Designing a minibinder for endoribonuclease YbeY

The target is endoribonuclease YbeY from the Patescibacteria group.

Target sequence: MAKSVNKKNFEILNKTKTNSSIDELVFADVKSAVLGNDYELSLVIVGKNEIRRLNKSYRNVDEATDILSFTVSGKEGEIFLCPEIALKEAPRFGRNYDNFMKFLFIHGLTHLKGFEHSSKMESEEKKTRKKFRV

Starting binder: MSERERILREVEAILDEPDPPSQLARAKALLARLEAYQPDDDVLMAQLRRNIRRVVRHGRVTPQIRPLVEGLADELAEDVEQ

Backbone model:
């Protein structure tokens, strides 16, 4: 059922039947480093079917994906993360599950910060990954 | 009618309301209901409460908020049909 870390402006919600096995304290630290404490972020752990529906509805792509980011405003956003897909994809990136979940989260945070898909975005992601040894 | 059915009807009314002041009034009323109805371990209600709070904060259902609320309404409609 629902399990959450409820710090000021960062909420983690799990809509799946399983434990996501993420290090929520590290995720909170990464969120604070990238978006700041005043950014209101919801991280929602979802199954494959739900993230597929979100991807179809939001991006008009009828495929399951590992992560989706929704900008609500300059200080508000949501990230949807699918552990089932992440687990399958992690080997392709040469990463174990725990590391890949952090990799995806940093990617989503960087996107919410307002960087375009560009070499600048890649540089910002790499700085964050280096800081958190991801 | 269950509380979840009432909430669904109110979410749908917000999404269908073309007049921003009326939409905001509906959102404030729904937010008060959601603050009073917080069943344990109900992620759907938690998500809905957060997003209706955003509607109230922004004064309307913005284009950025709309798909989030619509998705939650669809999910709630499926729940109610059970």
């Amino acid at each position: 059922m629902a399990k959450s870390v409820n710090k000021k402006n960062f909420e983690i919600l799990n809509k799946t039947k399983t434990n996501s096995s993420i290090d929520e304290l590290v995720f909170a630290d990464v969120k604070s480093a990238v978006l700041g404490n005043d950014y209101e972020l919801s991280l929602v752990i979802v199954g494959k079917n739900e993230i597929r529906r979100l991807n179809k509805s939001y991006r008009n792509v009828d495929e399951a994906t590992d992560i989706l980011s929704f900008t609500v405003s300059g200080k508000e956003g949501e990230i949807f993360l699918c552990p089932e897909i992440a687990l399958k994809e992690a080997p392709r990136f040469g990463r174990n599950y725990d590391n890949f979940m952090k990799f995806l989260f940093i990617h989503g945070l960087t996107h919410l910060k307002g960087f375009e898909h560009s070499s600048k975005m890649e540089s910002e992601e790499k700085k964050t990954r280096k800081k958190f040894r991801v | 009618m269950s509380e979840r059915e009432r909430i669904l009807r109110e979410v749908e009314a917000i999404l269908d309301e073309p007049d921003p002041p009326s939409q905001l009034a509906r959102a404030k009323a729904l937010l008060a209901r959601l603050e009073a109805y917080q069943p344990d371990d109900d992620v759907l209600m938690a998500q809905l409460r957060r997003n209706i709070r955003r509607v109230v904060r922004h004064g309307r259902v913005t284009p950025q908020i709309r798909p989030l609320v619509e998705g939650l309404a669809d999910e709630l409609a499926e729940d109610v049909e059970q």

Nothing here has been tested in a laboratory: all structures and effects on binding are computer predictions.

Q: The starting binder is the baseline. What happens on changing its Asp42 to Val and Arg54 to Val?

A: The design is predicted to bind much more weakly. Loop position 42 has no steady contact either way. Arg54, in helix 3, forms salt bridges with target Glu40 and Glu78, packs against Val72 and hydrogen-bonds to Gly77's backbone. Valine only grazes the target, and is probably too short and nonpolar for this acidic patch.

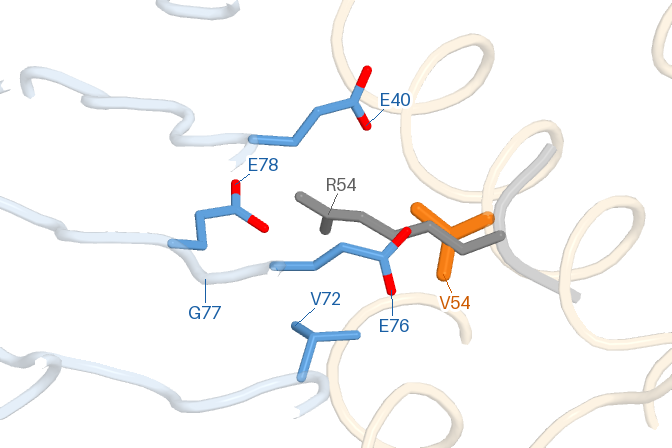
Binder Arg54 to Val near target Glu40, Val72 and Glu78, with the old side chain gray, the new orange and target residues blue. Here and below, any dashes link polar atoms that lie close in one sampled model; the text goes by what most predictions agree on, which may be fewer bonds.

Q: What about binder Arg54 to Tyr with Leu68 to Ile?

A: Predicted binding is far worse, and the binder cannot be placed reliably. In the baseline, helix 4's Leu68 rests against target Phe70, Glu78 and Phe80. Isoleucine branches nearer the backbone and may fit poorly, but either replacement could be responsible.

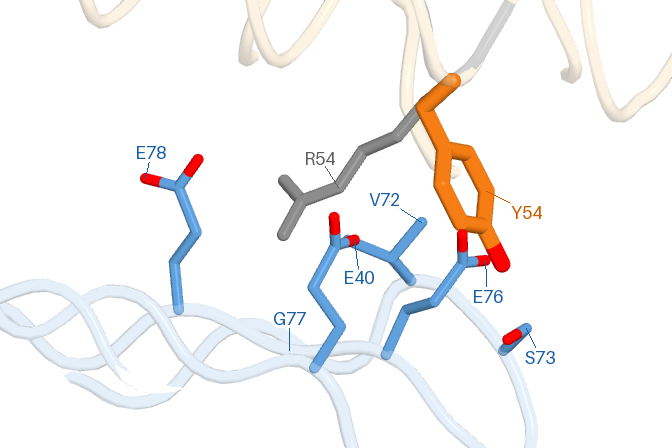
Binder Arg54 to Tyr, overlaid on the baseline pose, near target Glu40, Val72 and Glu78.

Q: How does the binder fare with Val43 to Leu and Gln47 to Tyr, both in helix 3?

A: It is predicted to bind much worse. Leu43 keeps valine's contact with target Leu13 but loses Lys15. Tyr47 trades glutamine's hydrogen bond to target Lys15 for one to Glu78, while binder Asn51 and Arg54 each lose a hydrogen bond. The added bulk may disturb the helix's seating.

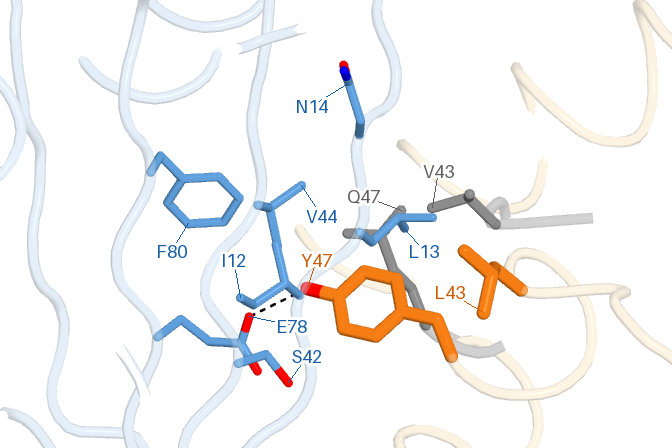
Binder Gln47 to Tyr and Val43 to Leu near target Leu13, Val44 and Glu78.

Q: What follows from binder Arg50 to Trp and Gln64 to Ser?

A: This design is predicted to bind far more weakly, with no dependable pose. Tryptophan cannot reproduce Arg50's salt bridge to target Glu11, and serine may be too short to reach target Val72, which Gln64 touches from a loop.

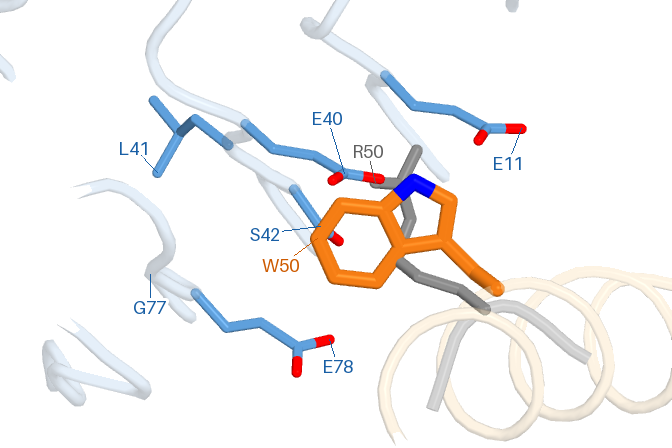
Binder Arg50 to Trp near target Glu11, Glu40 and Ser42.

Q: And binder Val43 to Ser with Leu68 to Tyr?

A: The pair is predicted to bind much worse, and its placement is uncertain. Serine offers less nonpolar surface to target Leu13 than valine, while tyrosine may crowd leucine's site beside target Phe70 and Phe80.

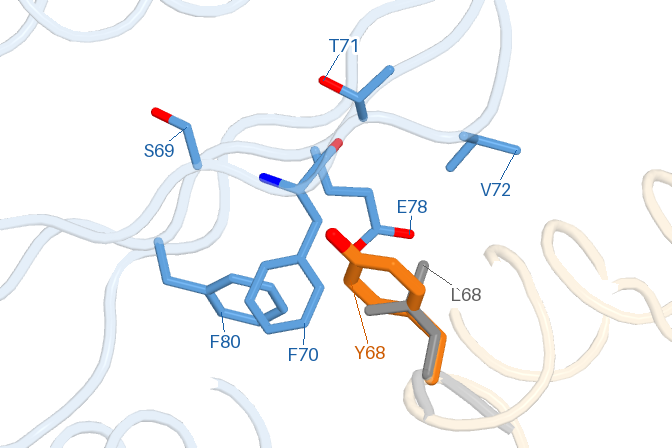
Binder Leu68 to Tyr, overlaid on the baseline pose, near target Phe70 and Phe80.

Q: What is the effect of binder Asp41 to Pro and Glu75 to Arg?

A: Much weaker binding is predicted. Proline loses the loop's contact with target Met1. In helix 4, Glu75 pairs with target Lys15 but lies near the like-charged Glu50. Arginine pairs with Glu50 instead, yet faces the positive Lys15 and Arg53, so reversing the charge seems to swap one repulsion for another.

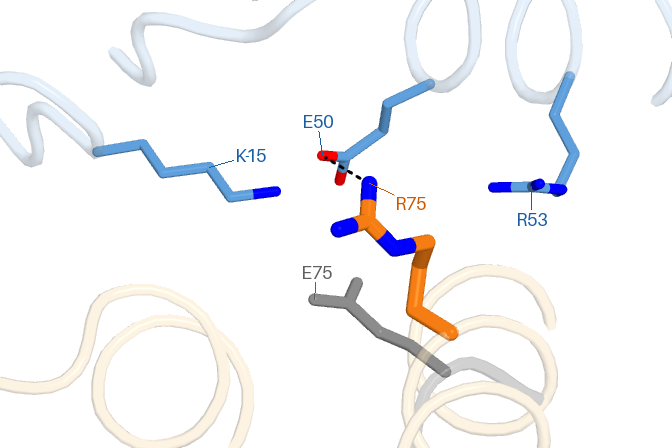
Binder Glu75 to Arg near target Lys15, Glu50 and Arg53.

Q: What comes of binder His58 to Gln and Ile65 to Leu?

A: The design is predicted to bind far worse, and its binding mode is unresolved. In the baseline, His58 hydrogen-bonds to target Glu76 and Ile65 leans on target Val72. Both replacements are chemically mild, and the contacts do not explain so large a drop.

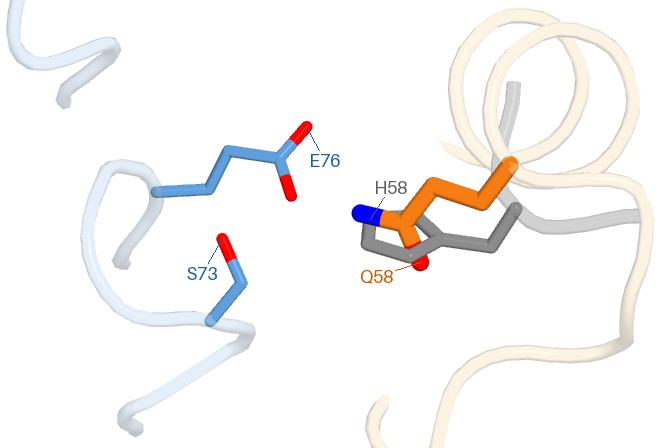
Binder His58 to Gln, overlaid on the baseline pose, near target Ser73 and Glu76.

Q: How does the binder fare with Gly71 to Asn and Glu75 to Ser, both in helix 4?

A: It is predicted to bind more tightly and becomes the baseline. Glycine has no steady contact, whereas Asn71 hydrogen-bonds to target Glu50 and Arg53 and packs against Leu54. Ser75 gives up the salt bridge to target Lys15, but escapes Glu50's repulsion and hydrogen-bonds to Arg53. Neutral polar groups plausibly suit this patch of mixed charges. Elsewhere, binder Pro67 meets target Phe70, and binder Arg54 loses its bridge to Glu40.

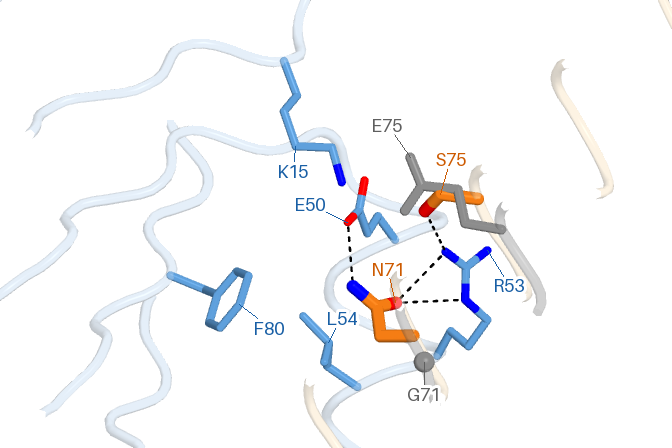
Binder Gly71 to Asn and Glu75 to Ser near target Glu50, Arg53 and Leu54.

Q: What about binder Asn71 to Gly with Asp74 to Arg?

A: This design is predicted to bind much more weakly. Glycine removes asparagine's contacts, and Arg74 turns a salt bridge with target Arg53 into a meeting of like charges. Binder Ser75 also loses its hydrogen bond to Arg53. Dismantling this network is the likely cause.

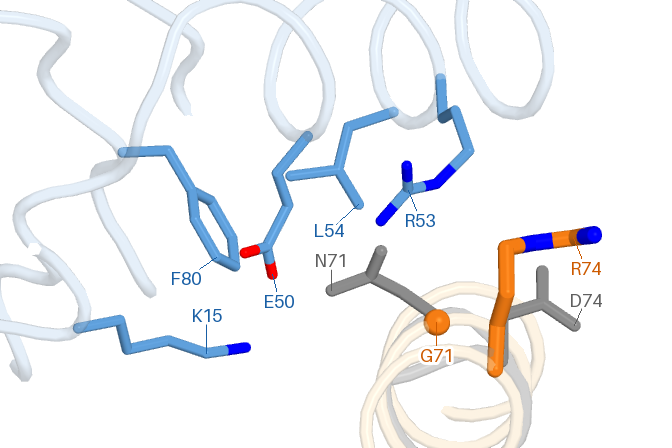
Binder Asn71 to Gly and Asp74 to Arg near target Glu50, Arg53 and Leu54.

Q: What follows from binder Pro67 to Trp and Leu68 to Val?

A: Predicted binding is far worse, and no trustworthy pose emerges. Both baseline residues lie against target Phe70. Tryptophan may be too bulky there, or valine too short to fill leucine's place.

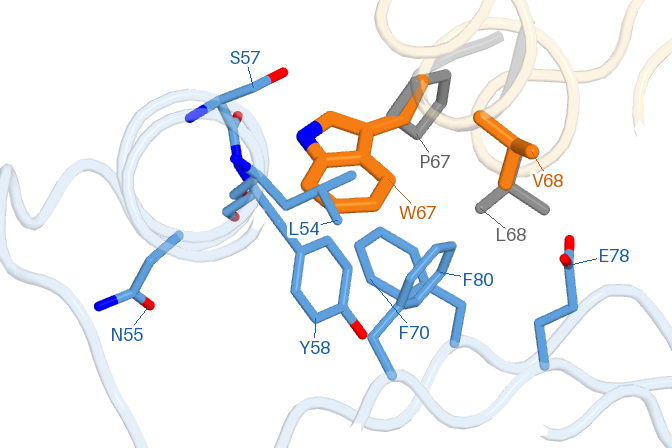
Binder Pro67 to Trp and Leu68 to Val, overlaid on the baseline pose, near target Tyr58, Phe70 and Phe80.

Q: What is the effect of binder Arg54 to Tyr and Asp74 to Asn?

A: The design is predicted to bind better, and both replacements join the baseline. Tyr54 trades arginine's salt bridge to target Glu78 for a hydrogen bond and loses the Gly77 bond, but its ring packs against Val72, Glu76 and Glu78. Asn74 still touches target Arg53, without a salt bridge. Broader packing may offset the lost charge pairs. The result casts suspicion on Ile68 in the earlier Tyr54 design, although the baseline has also changed since.

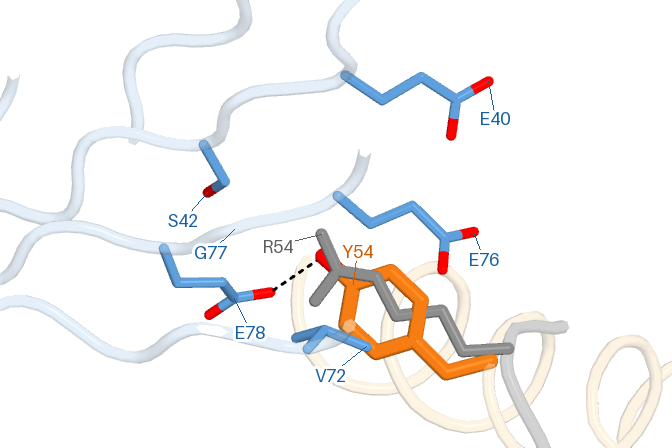
Binder Arg54 to Tyr near target Val72, Glu76 and Glu78.

Q: What comes of binder Arg57 to Tyr and Glu78 to Trp?

A: Far weaker binding is predicted. Arg57 bridges to target Glu40 and Glu76, whereas tyrosine only brushes Glu76. The binder's Glu78 pairs with target Arg53, while tryptophan finds no steady partner. Binder Tyr54 and Asn71 lose hydrogen bonds too. These sites appear to need complementary charge more than bulk.

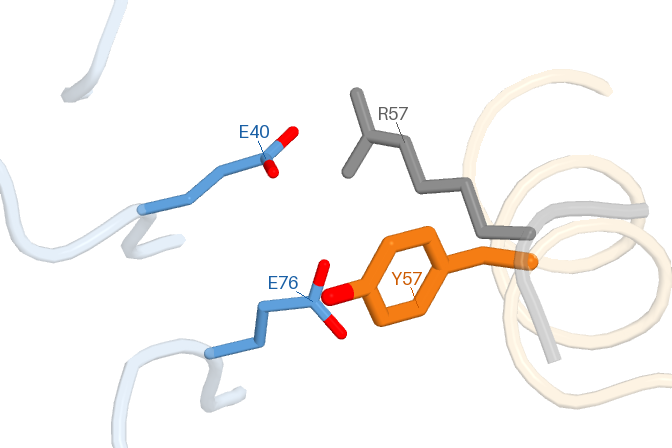
Binder Arg57 to Tyr near target Glu40 and Glu76.

Q: And binder Val43 to Asn with Leu68 to Ile?

A: The pair is predicted to bind much worse, with no reliable placement. Val43 sits against target Leu13, Asn14 and Lys15, where a polar amide may pack poorly. Ile68 again accompanies a large drop, but has not been tried alone.

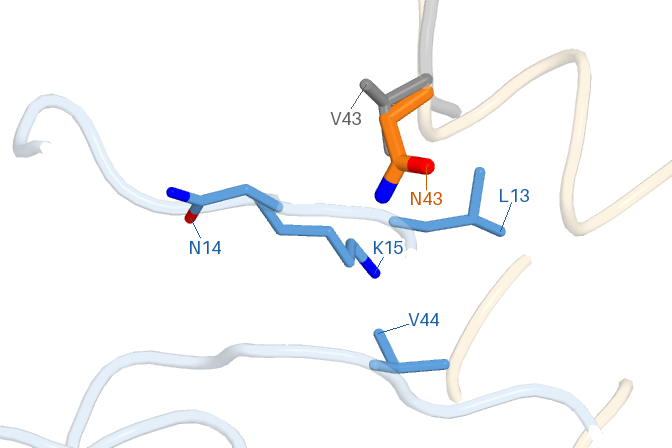
Binder Val43 to Asn, overlaid on the baseline pose, near target Leu13, Asn14 and Lys15.

Q: How does the binder fare with Tyr54 to His and Gln64 to Arg?

A: It is predicted to bind far more weakly, and its pose is in doubt. Histidine may not match tyrosine's reach to target Glu78, while arginine brings extra length and charge to a position touching the nonpolar target Val72.

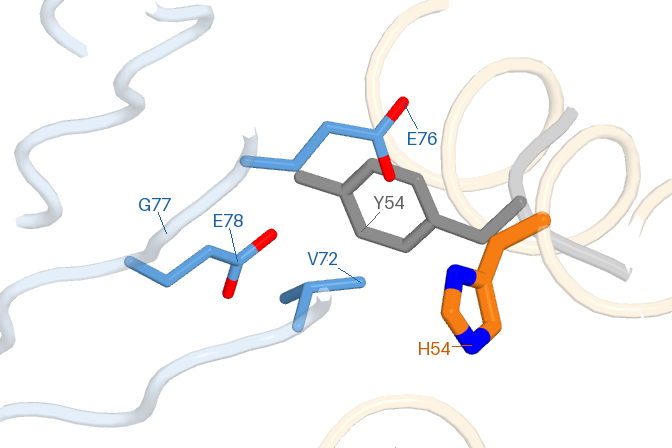
Binder Tyr54 to His near target Val72, Glu76 and Glu78.

Q: What follows from binder Leu44 to Thr and Asn74 to Ala?

A: This design is predicted to bind more tightly and takes over as the baseline. Position 44 only skims target Lys15 either way, and Ala74 touches target Arg53 as asparagine did. Binder Gln47 gains contact with target Val44. Alanine may help stabilize helix 4, but the contacts explain little of the gain.

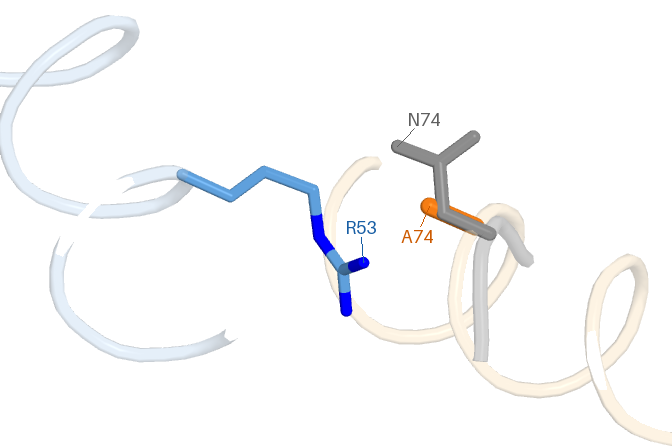
Binder Asn74 to Ala near target Arg53.

Q: What about binder Arg50 to Gln with Gln64 to Trp?

A: Much worse binding is predicted, and the pose cannot be trusted. In this baseline, Arg50 bridges to target Glu11 and Glu78 and hydrogen-bonds to Leu41's backbone. Neutral glutamine cannot form those salt bridges, and tryptophan may crowd target Val72.

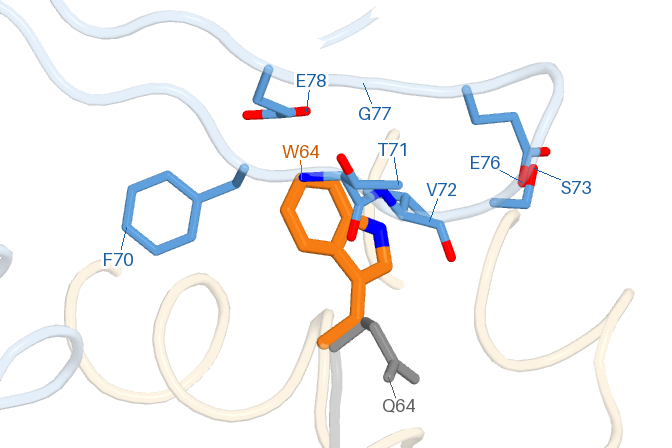
Binder Gln64 to Trp, overlaid on the baseline pose, near target Phe70, Val72 and Glu76.

The best design overall carries Leu44 to Thr, Arg54 to Tyr, Gly71 to Asn, Asp74 to Ala and Glu75 to Ser. It is predicted to bind far better than the starting binder, with a confidently modelled interface.

Final binder: MSERERILREVEAILDEPDPPSQLARAKALLARLEAYQPDDDVTMAQLRRNIRYVVRHGRVTPQIRPLVENLAASLAEDVEQ

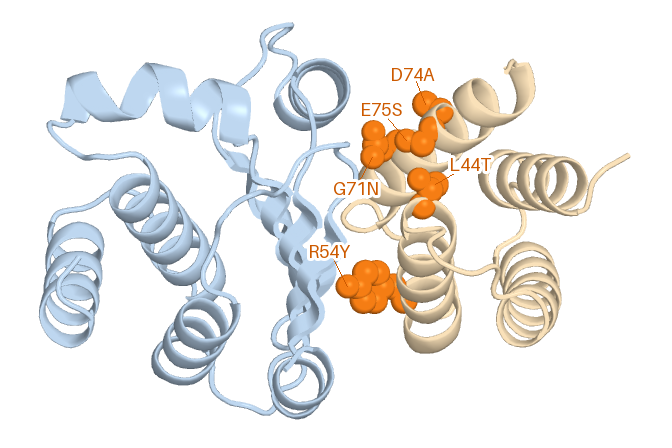
The final complex, with the target pale blue, the binder pale orange and side chains that differ from the start as orange spheres.

Because replacements came in pairs, individual preferences are inferences. Against the target's acidic strands, the predictions favor arginines at binder positions 50 and 57, and hydrogen bonds from Asn51, Tyr54 and His58, with tyrosine's ring also covering target Val72. They favor keeping binder Val43 and Gln47 by target Leu13 and Lys15, Gln64 and Ile65 by Val72, and Pro67 and Leu68 by Phe70.

Around target Glu50 and Arg53, they favor neutral polar groups at binder positions 71 and 75, a small residue at 74 and an acid at 78. They argue against adding positive charge near target Arg53, removing the charges at binder positions 50, 57 and 78, shrinking position 54, or reshaping positions 43, 64 and 68.